Designing a minibinder against RimM

The binder covered a broad surface of the ribosome maturation factor RimM, running from a strand and loop near the N-terminus, across a cluster of aromatic residues, to the strands and loops of the C-terminal half. It was a 65-residue minibinder with an extended N-terminal segment and two helices. All structures and outcomes described here came from computation, not from experiment.

Target sequence: MNNQSSLIEVAKIGRLVGLKGELKLYLECDFPEQFKKGKTFTTQKGEVLEVFSYNHARGLISFVGFQEREVAAKLVNSILYTSQENSMKECALKEGEFFWFDLIGASVIDEDLVCLGVVDEIERIGVTDYLVVKTEAALLEKGLAKLFYVPYIERYVISFDKENKRVYVKDGLGILENS

Starting binder: GESESERRRQYLRDVPPPNERDPDERFTREEAREIARRLIRAFREGRMSLEVLIEALEELRGRIQ

Here is the predicted structure of the unmutated complex.
């Protein structure tokens, strides 16, 4: 399966510490628990690294096959990626939480249950995240905008149904018609 | 372009409730100018309604250091 578009940066490898191949790990995610012994990550060069040990309190990680200073030094400045699938398996979410990638591809449904389009991307501008919505084909035929921004705030977003991949909005048609 | 931390936040972070924005986040005047340019560009390109633009600019103004 080719899922390169679903690779997610989770950490950057820093300096070597000590003689046993331990490296400083700088997290780029909210989920340190995914760095379990035996789990794998991919580097920007396509290398697959298997975690040997991770100490979150000290910020130190080591990898199978890189437990000596000389070989581990090759990993300095590597960027670690995981798949979307592994994030879903390994990262704990509280009740009502979801990942931002869960919203990509969701149908945008207005208060009259009309589909306005699908979420194409999420863009942060200032302090607000915006759903970038690709307008539904039938609405494009009316000459409306091809893409429109819906602020991800209570004023416009009612809820997200993750199971059915639908985000319910209010006043979304008003945004679209005035875009 | 786009900053690396913005991309990472968008893909591998928990999603707050829609009504929760950081009330203490502030911007320098230079940052605010860039944010305003992005908002205005989206509006000029027909991707953002006037009402959404006004709301966003009012929010921005309240956060300038």
């Amino acid at each position: 399966m080719n899922n390169q578009s679903s690779l997610i940066e989770v950490a950057k490898i820093g300096r070597l510490v000590g003689l046993k191949g331990e490296l400083k790990l700088y997290l780029e995610c909210d989920f340190p628990e995914q760095f379990k012994k035996g789990k794998t990550f991919t580097t920007q060069k396509g290398e697959v690294l298997e975690v040997f040990s991770y100490n979150h309190a000290r910020g130190l990680i080591s990898f199978v096959g890189f437990q000596e200073r000389e070989v581990a030094a090759k990993l300095v400045n590597s960027i670690l990626y995981t798949s979307q699938e592994n994030s879903m398996k390994e990262c704990a979410l509280k009740e009502g939480e979801f990942f931002w990638f869960d919203l990509i591809g969701a149908s945008v449904i207005d208060e009259d249950l009309v589909c306005l389009g699908v979420v194409d991307e999420i863009e942060r501008i200032g302090v607000t995240d915006y759903l970038v919505v690709k307008t539904e084909a039938a609405l494009l035929e009316k000459g409306l905008a091809k893409l429109f921004y819906v602020p991800y705030i209570e004023r416009y977003v009612i809820s997200f149904d993750k199971e059915n991949k639908r985000v319910y909005v209010k006043d979304g048609l008003g945004i679209l018609e005035n875009s | 372009g786009e900053s690396e931390s913005e991309r990472r936040r968008q893909y591998l972070r928990d999603v707050p409730p829609p009504n929760e924005r950081d009330p203490d986040e502030r911007f320098t005047r230079e940052e605010a100018r860039e944010i305003a340019r992005r908002l205005i560009r989206a509006f000029r390109e027909g991707r953002m309604s006037l009402e959404v633009l006004i709301e966003a600019l009012e929010e921005l103004r309240g956060r300038i250091q």

1. The first mutant was V15T, and it was predicted to leave binding about the same. Binder V15, in a loop, had made a backbone hydrogen bond to target F98 and lain against F98, F99, W100 and Y152. With threonine the binder shifted, the new side chain only grazed target G96, F98 and Y152, and binder L12 left target V10 and C29. The contacts did not explain why these losses cost so little, and the starting design was retained.

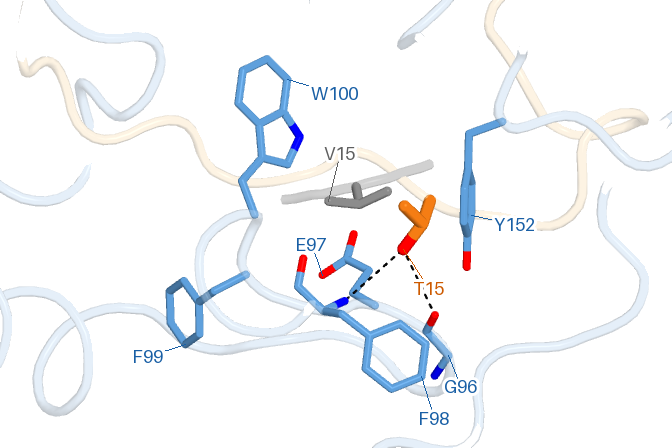
V15T beside target F98, F99, W100 and Y152, with the old side chain gray, the new one orange and target residues blue. These views use one predicted model apiece and draw its polar contacts as dashes; a bond that most other predictions lack is treated as absent in the text.

2. The mutant combining P18Q, F27M and R47E was judged neutral for predicted binding. Two binder loops let go, position 18 of target I153 and V157, and position 27 of target G126 and V127. The binder shifted, and new hydrogen bonds from its R38 to target Y149 and its S49 to target S179 may have compensated. Despite the reversed charge, binder E47 still lay against target L147 and Y149 and kept the backbone bond to Y149. None of the changes was kept.

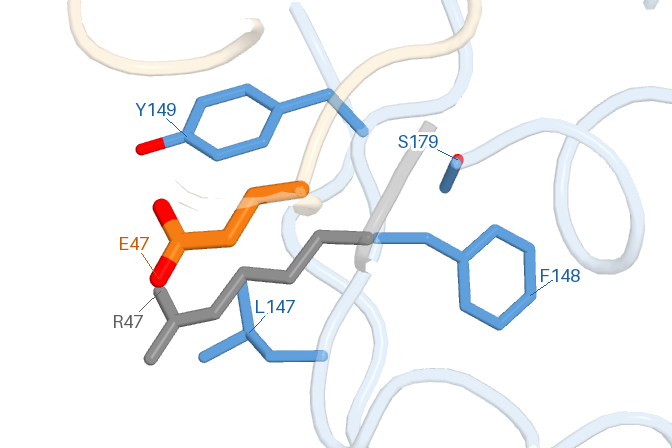
R47E with target L147, F148, Y149 and S179.

3. Incorporating D14G raised the predicted affinity. The aspartate had sat in the binder's loop against target E97, pressing two negative charges together. Glycine removed that pairing, and its backbone made hydrogen bonds to target D30 and R124, while binder Q10 gained a backbone bond with target E9. Relief of repulsion and a more pliable loop probably both helped. This became the best design so far.

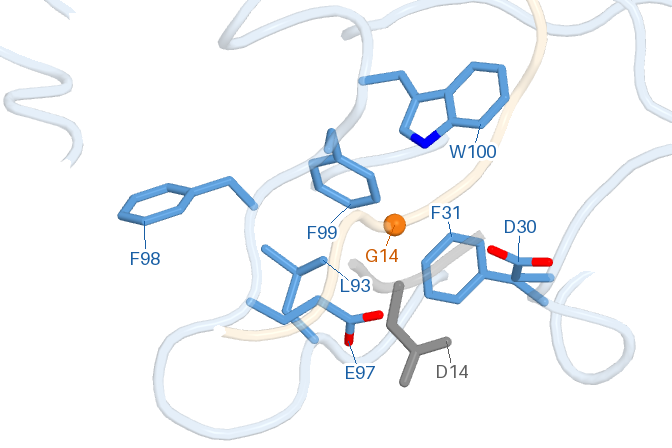
D14G among target D30, F31, E97 and W100.

4. Under N19S, the computed affinity hardly moved. Binder N19 had rested on target E154, which the shorter serine only brushed. That loop contact seemed to be worth little, and the asparagine stayed.

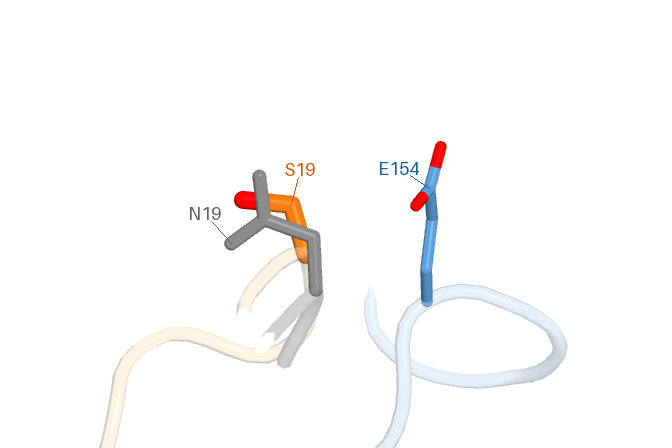
N19S next to target E154.

5. Against the best design so far, the V15Y mutant lost on predicted affinity. Binder V15 had fitted among target F98, L103 and Y152. Tyrosine kept the backbone bond to F98, reached D129 and donated a hydrogen bond to the backbone of Y152, but gave up L103. Just upstream, binder R13 lost its salt bridge to target E28 and its backbone bond to W100, and binder G14 lost its bond to target D30. The ring was probably accommodated at its neighbors' expense, and it was dropped.

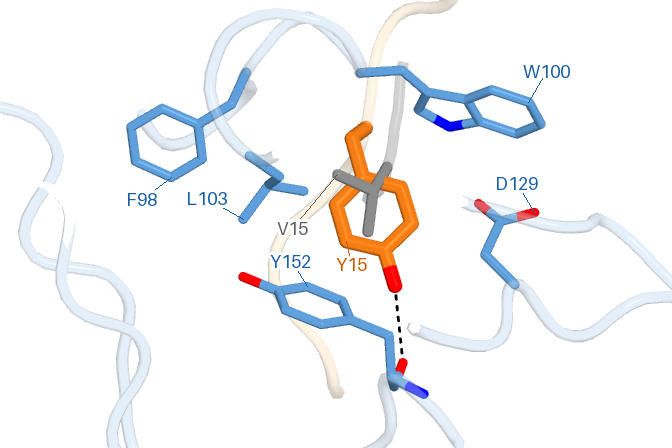
V15Y with target F98, L103, D129 and Y152.

6. With E25D, the mutant and the best design so far came out equivalent in modelled binding. Both acids lay against target V127 from a binder loop. A valine offers no partner for a carboxylate, so there was apparently little to choose between them, and E25 remained.

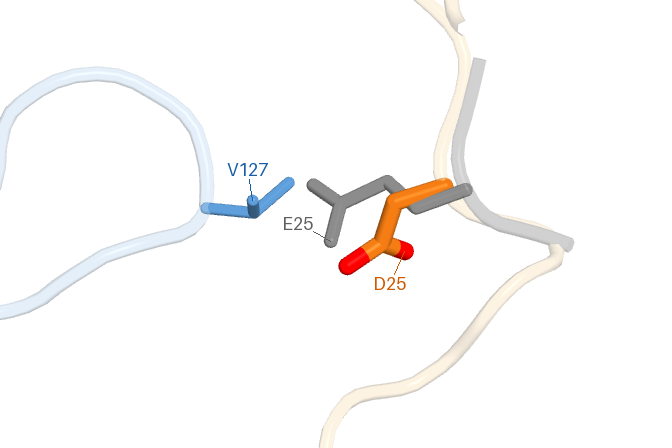
E25D next to target V127.

7. The next mutant carried R21L, R38A and E59I, and the prediction was weaker binding. In the binder's first helix, R38 had formed a salt bridge with target E123, bonded to the backbone of R124 and lain along I125. Alanine kept only a glancing contact with I125. Binder L21 added target V127 to the existing I153 contact, and position 59 remained at the fringe of V127. Stripping position 38 was the likeliest cost, although it was not tested alone. All three were discarded.

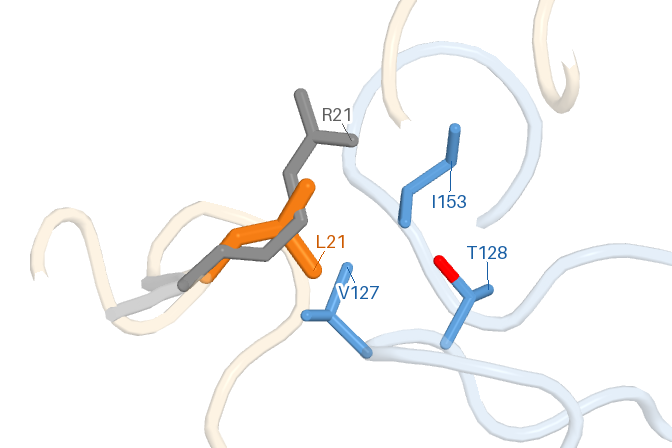
R21L with target V127, T128 and I153.

8. The V15I, R38Y and A42L mutant proved inconsequential for predicted binding and was not adopted. Binder I15 kept the contacts of valine and added target D129. On the first helix, binder Y38 replaced the salt bridge to target E123 with a hydrogen bond and still covered I125, while binder L42 touched target Y149 as alanine had. A charge at position 38 thus seemed dispensable in this combination, where the side chain still reached both E123 and I125.

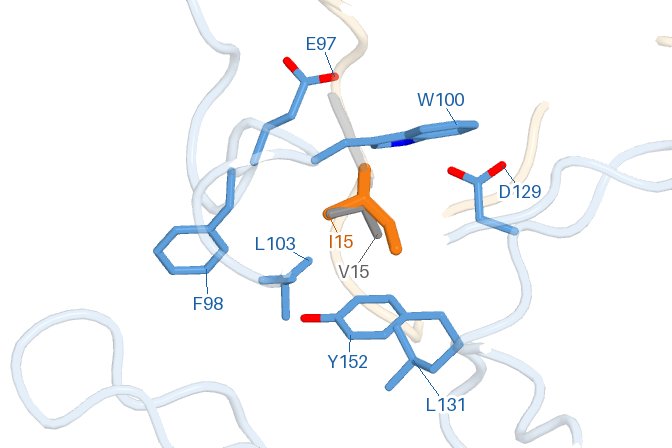
V15I with target F98, L103, D129 and Y152.

9. Incorporating Y11N, L12Y and V52F together sharply reduced the predicted affinity. L12, on the binder's short strand, had been buried among target V10, C29, F31, S87, C91, F99 and F101. Tyrosine instead lay by target E28, D30 and W100, while binder N11 left target E9, E28 and W100 for V10, C29 and the backbone bond to D30. The strand appeared to have slipped by one residue, putting a small polar group where leucine had been. Binder F52 kept valine's partners, target P151, Y156 and I175, so suspicion fell on the strand changes. The mutant was set aside.

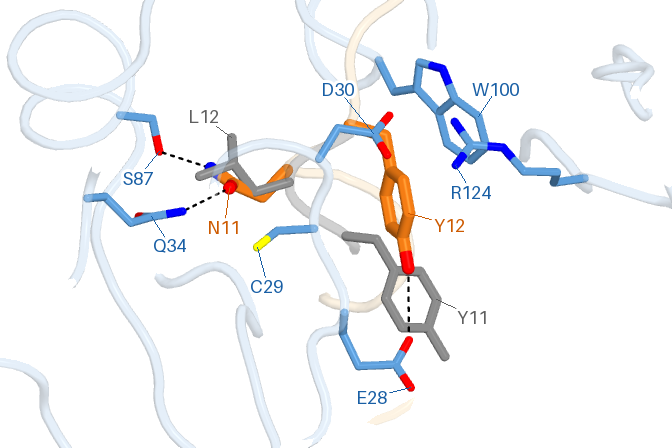
L12Y and Y11N with target E28, C29, D30, Q34, S87 and W100.

10. Under R13S, the modelled affinity fell. Binder R13, just past the strand, had made a salt bridge with target E28, lain against C29, D30 and W100, and shared a backbone bond with W100. In the shifted complex, serine bonded to target F98, W100 and D129, near the usual place of binder V15, and binder L12 lost target V10, C29 and D30. The arginine probably held this segment in register, despite the like charge of target R124 nearby, and it was retained.

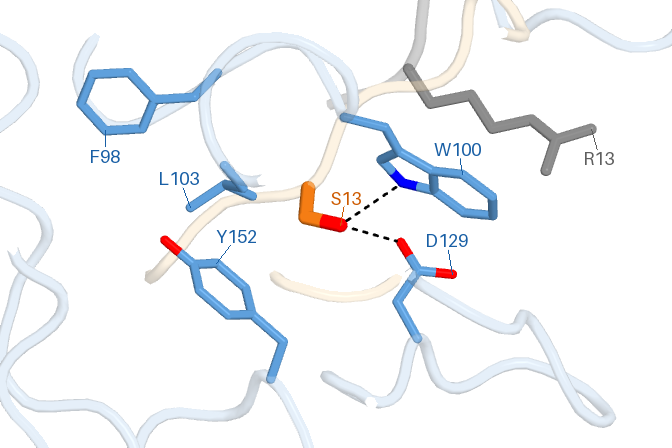
R13S with target F98, W100, D129 and Y152, the old binder laid onto the new pose.

11. Against the best design so far, the L12P, G14R and R21Q mutant tied on predicted affinity. Binder P12 held on to target V10, C29, F31 and the backbone bond with D30, and added I8, but no longer reached S87, C91, F99 or F101. Binder R14 formed a salt bridge with target E97, the acid that the original aspartate had faced, and bonded to D30, W100 and R124. Binder Q21 only skimmed target I153, and binder R13 lost its bridge to target E28. Gains and losses may have cancelled, and nothing was carried forward.

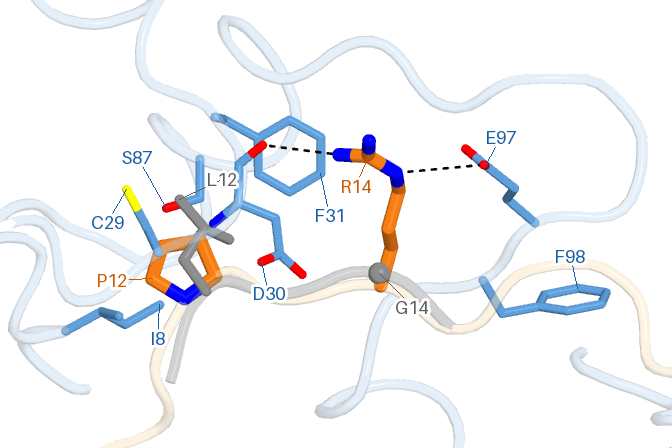
L12P and G14R with target I8, C29, D30, F31 and E97.

12. With Q10N, I35F and E55M, computed binding came out better than in the best design so far. On the binder's strand, N10 kept the backbone bond to target E9 but let go of I8. On the first helix, F35 covered target I125 as well as G126. On the second, M55 traded a hydrogen bond to target Y156 for nonpolar contact with both I153 and Y156. Fuller coverage of hydrophobic surface was a plausible cause, though no change could be credited alone. All three joined D14G in the new best design so far.

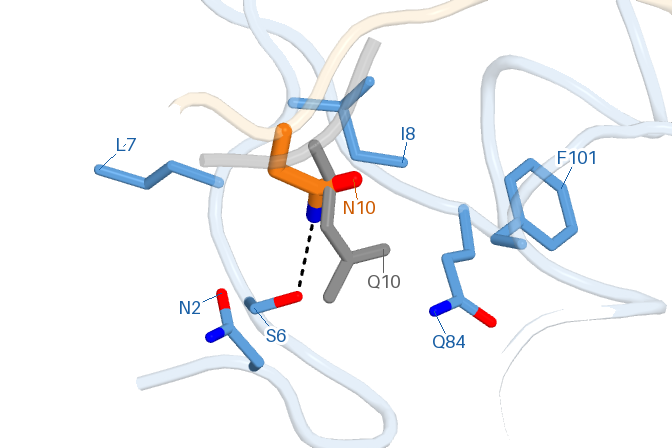
Q10N with target S6, L7, I8 and F101.

13. Next came V15H, which was predicted to weaken binding. Histidine touched only target G96 and Y152, giving up valine's backbone bond to F98 and its contacts with F98, L103 and D129. The binder shifted, its R8 lost a salt bridge to target D120, and its N10 lost the backbone bond to target E9. As with tyrosine, a ring here seemed to unsettle the segment upstream, so valine stayed.

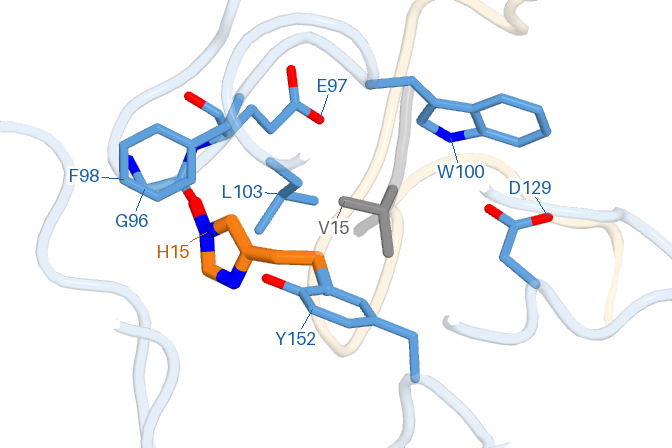
V15H with target G96, F98, L103, D129 and Y152.

14. The L12F, F35M and M48W mutant was judged strongly detrimental to predicted binding and was not kept. Binder L12 had filled the hydrophobic pocket around target F31, binder F35 had covered target I125 and G126, and binder M48 had rested on target Y130 and Y149. The mutant could not be placed reliably on the target, so there were no new contacts to read. Crowding at position 12 would fit the tyrosine result, but either of the other changes could have been responsible.

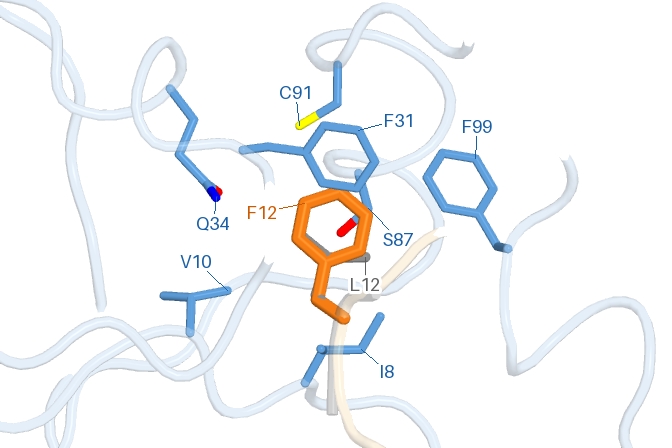
L12F with target I8, V10, F31, S87 and F99.

15. Incorporating R8N, G46L and R47I cut the predicted affinity severely, and no trustworthy complex emerged. Binder R8 had made a salt bridge and a hydrogen bond with target D120. Between the helices, binder G46 had just skirted target A145, L147 and S179, and binder R47 had paired with the backbone of target Y149. Leucine may have strained a turn that relied on glycine, or the lost salt bridge may have mattered, but the causes could not be separated. The changes were dropped.

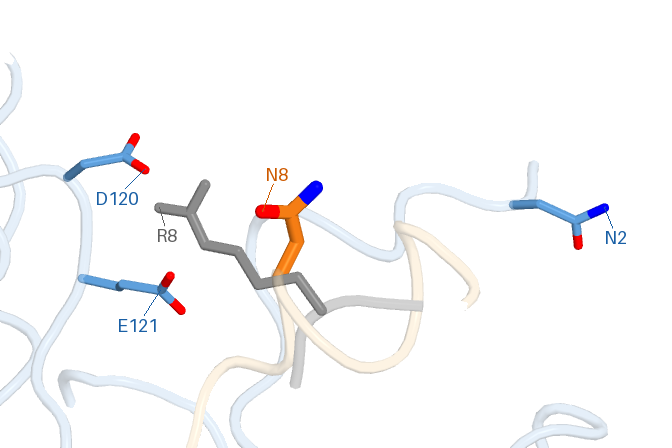
R8N with target N2, D120 and E121.

16. Under R13A, V15A and E51D, the expected affinity moved downward. Binder A13 lost arginine's hold on target E28 and W100 and took over the backbone bond to F98, while binder A15 moved from that site to target G96. This resembled the slip seen with R13S. On the second helix, binder D51 failed to keep glutamate's salt bridge to target R155. Any of these losses could have contributed, and the mutant was not adopted.

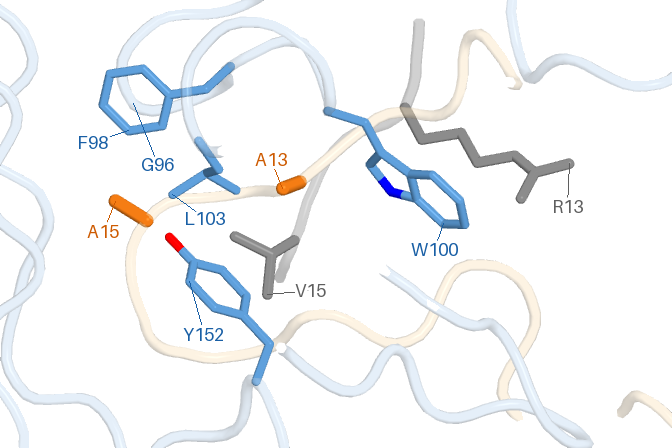
R13A and V15A with target G96, F98, W100 and Y152, the old binder laid onto the new pose.

The best design overall was mutant 12, carrying Q10N, D14G, I35F and E55M. It was predicted to bind far better than the starting design, with a confidently modelled interface.

Final binder: GESESERRRNYLRGVPPPNERDPDERFTREEAREFARRLIRAFREGRMSLEVLIMALEELRGRIQ

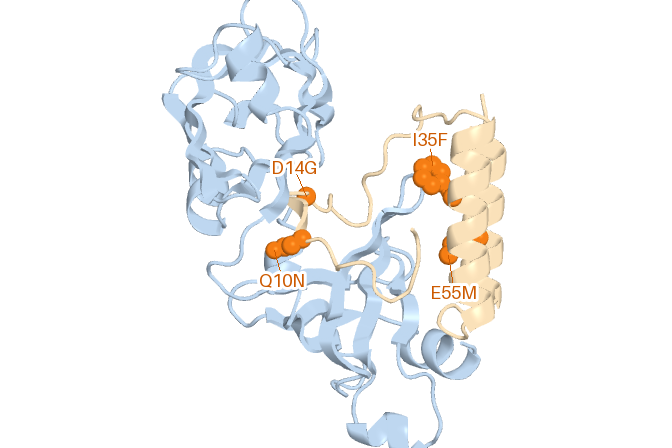
The whole final complex, with the target pale blue, the binder pale orange and the side chains that differ from the start as orange spheres.

The predictions favored a binder whose residues 10 to 15 stayed in register, with backbone bonds to target E9, D30, F98 and W100. Within that stretch they favored leucine at 12 for the pocket around target F31, arginine at 13 to reach target E28, glycine at 14, and a compact branched side chain such as valine at 15. Further along, the preferred designs had a side chain at 38 long enough to reach target E123 and I125, and hydrophobic residues at 35 and 55 over target I125, I153 and Y156, although that evidence came from combined changes. Binder positions 19 and 25 tolerated the small substitutions tried. The predictions argued against an acid at 14 facing target E97, short side chains at 13 and rings at 15. Less certainly, they also argued against an aromatic residue at 12 and against remodelling the turn at 46 and 47 with bulky hydrophobic residues.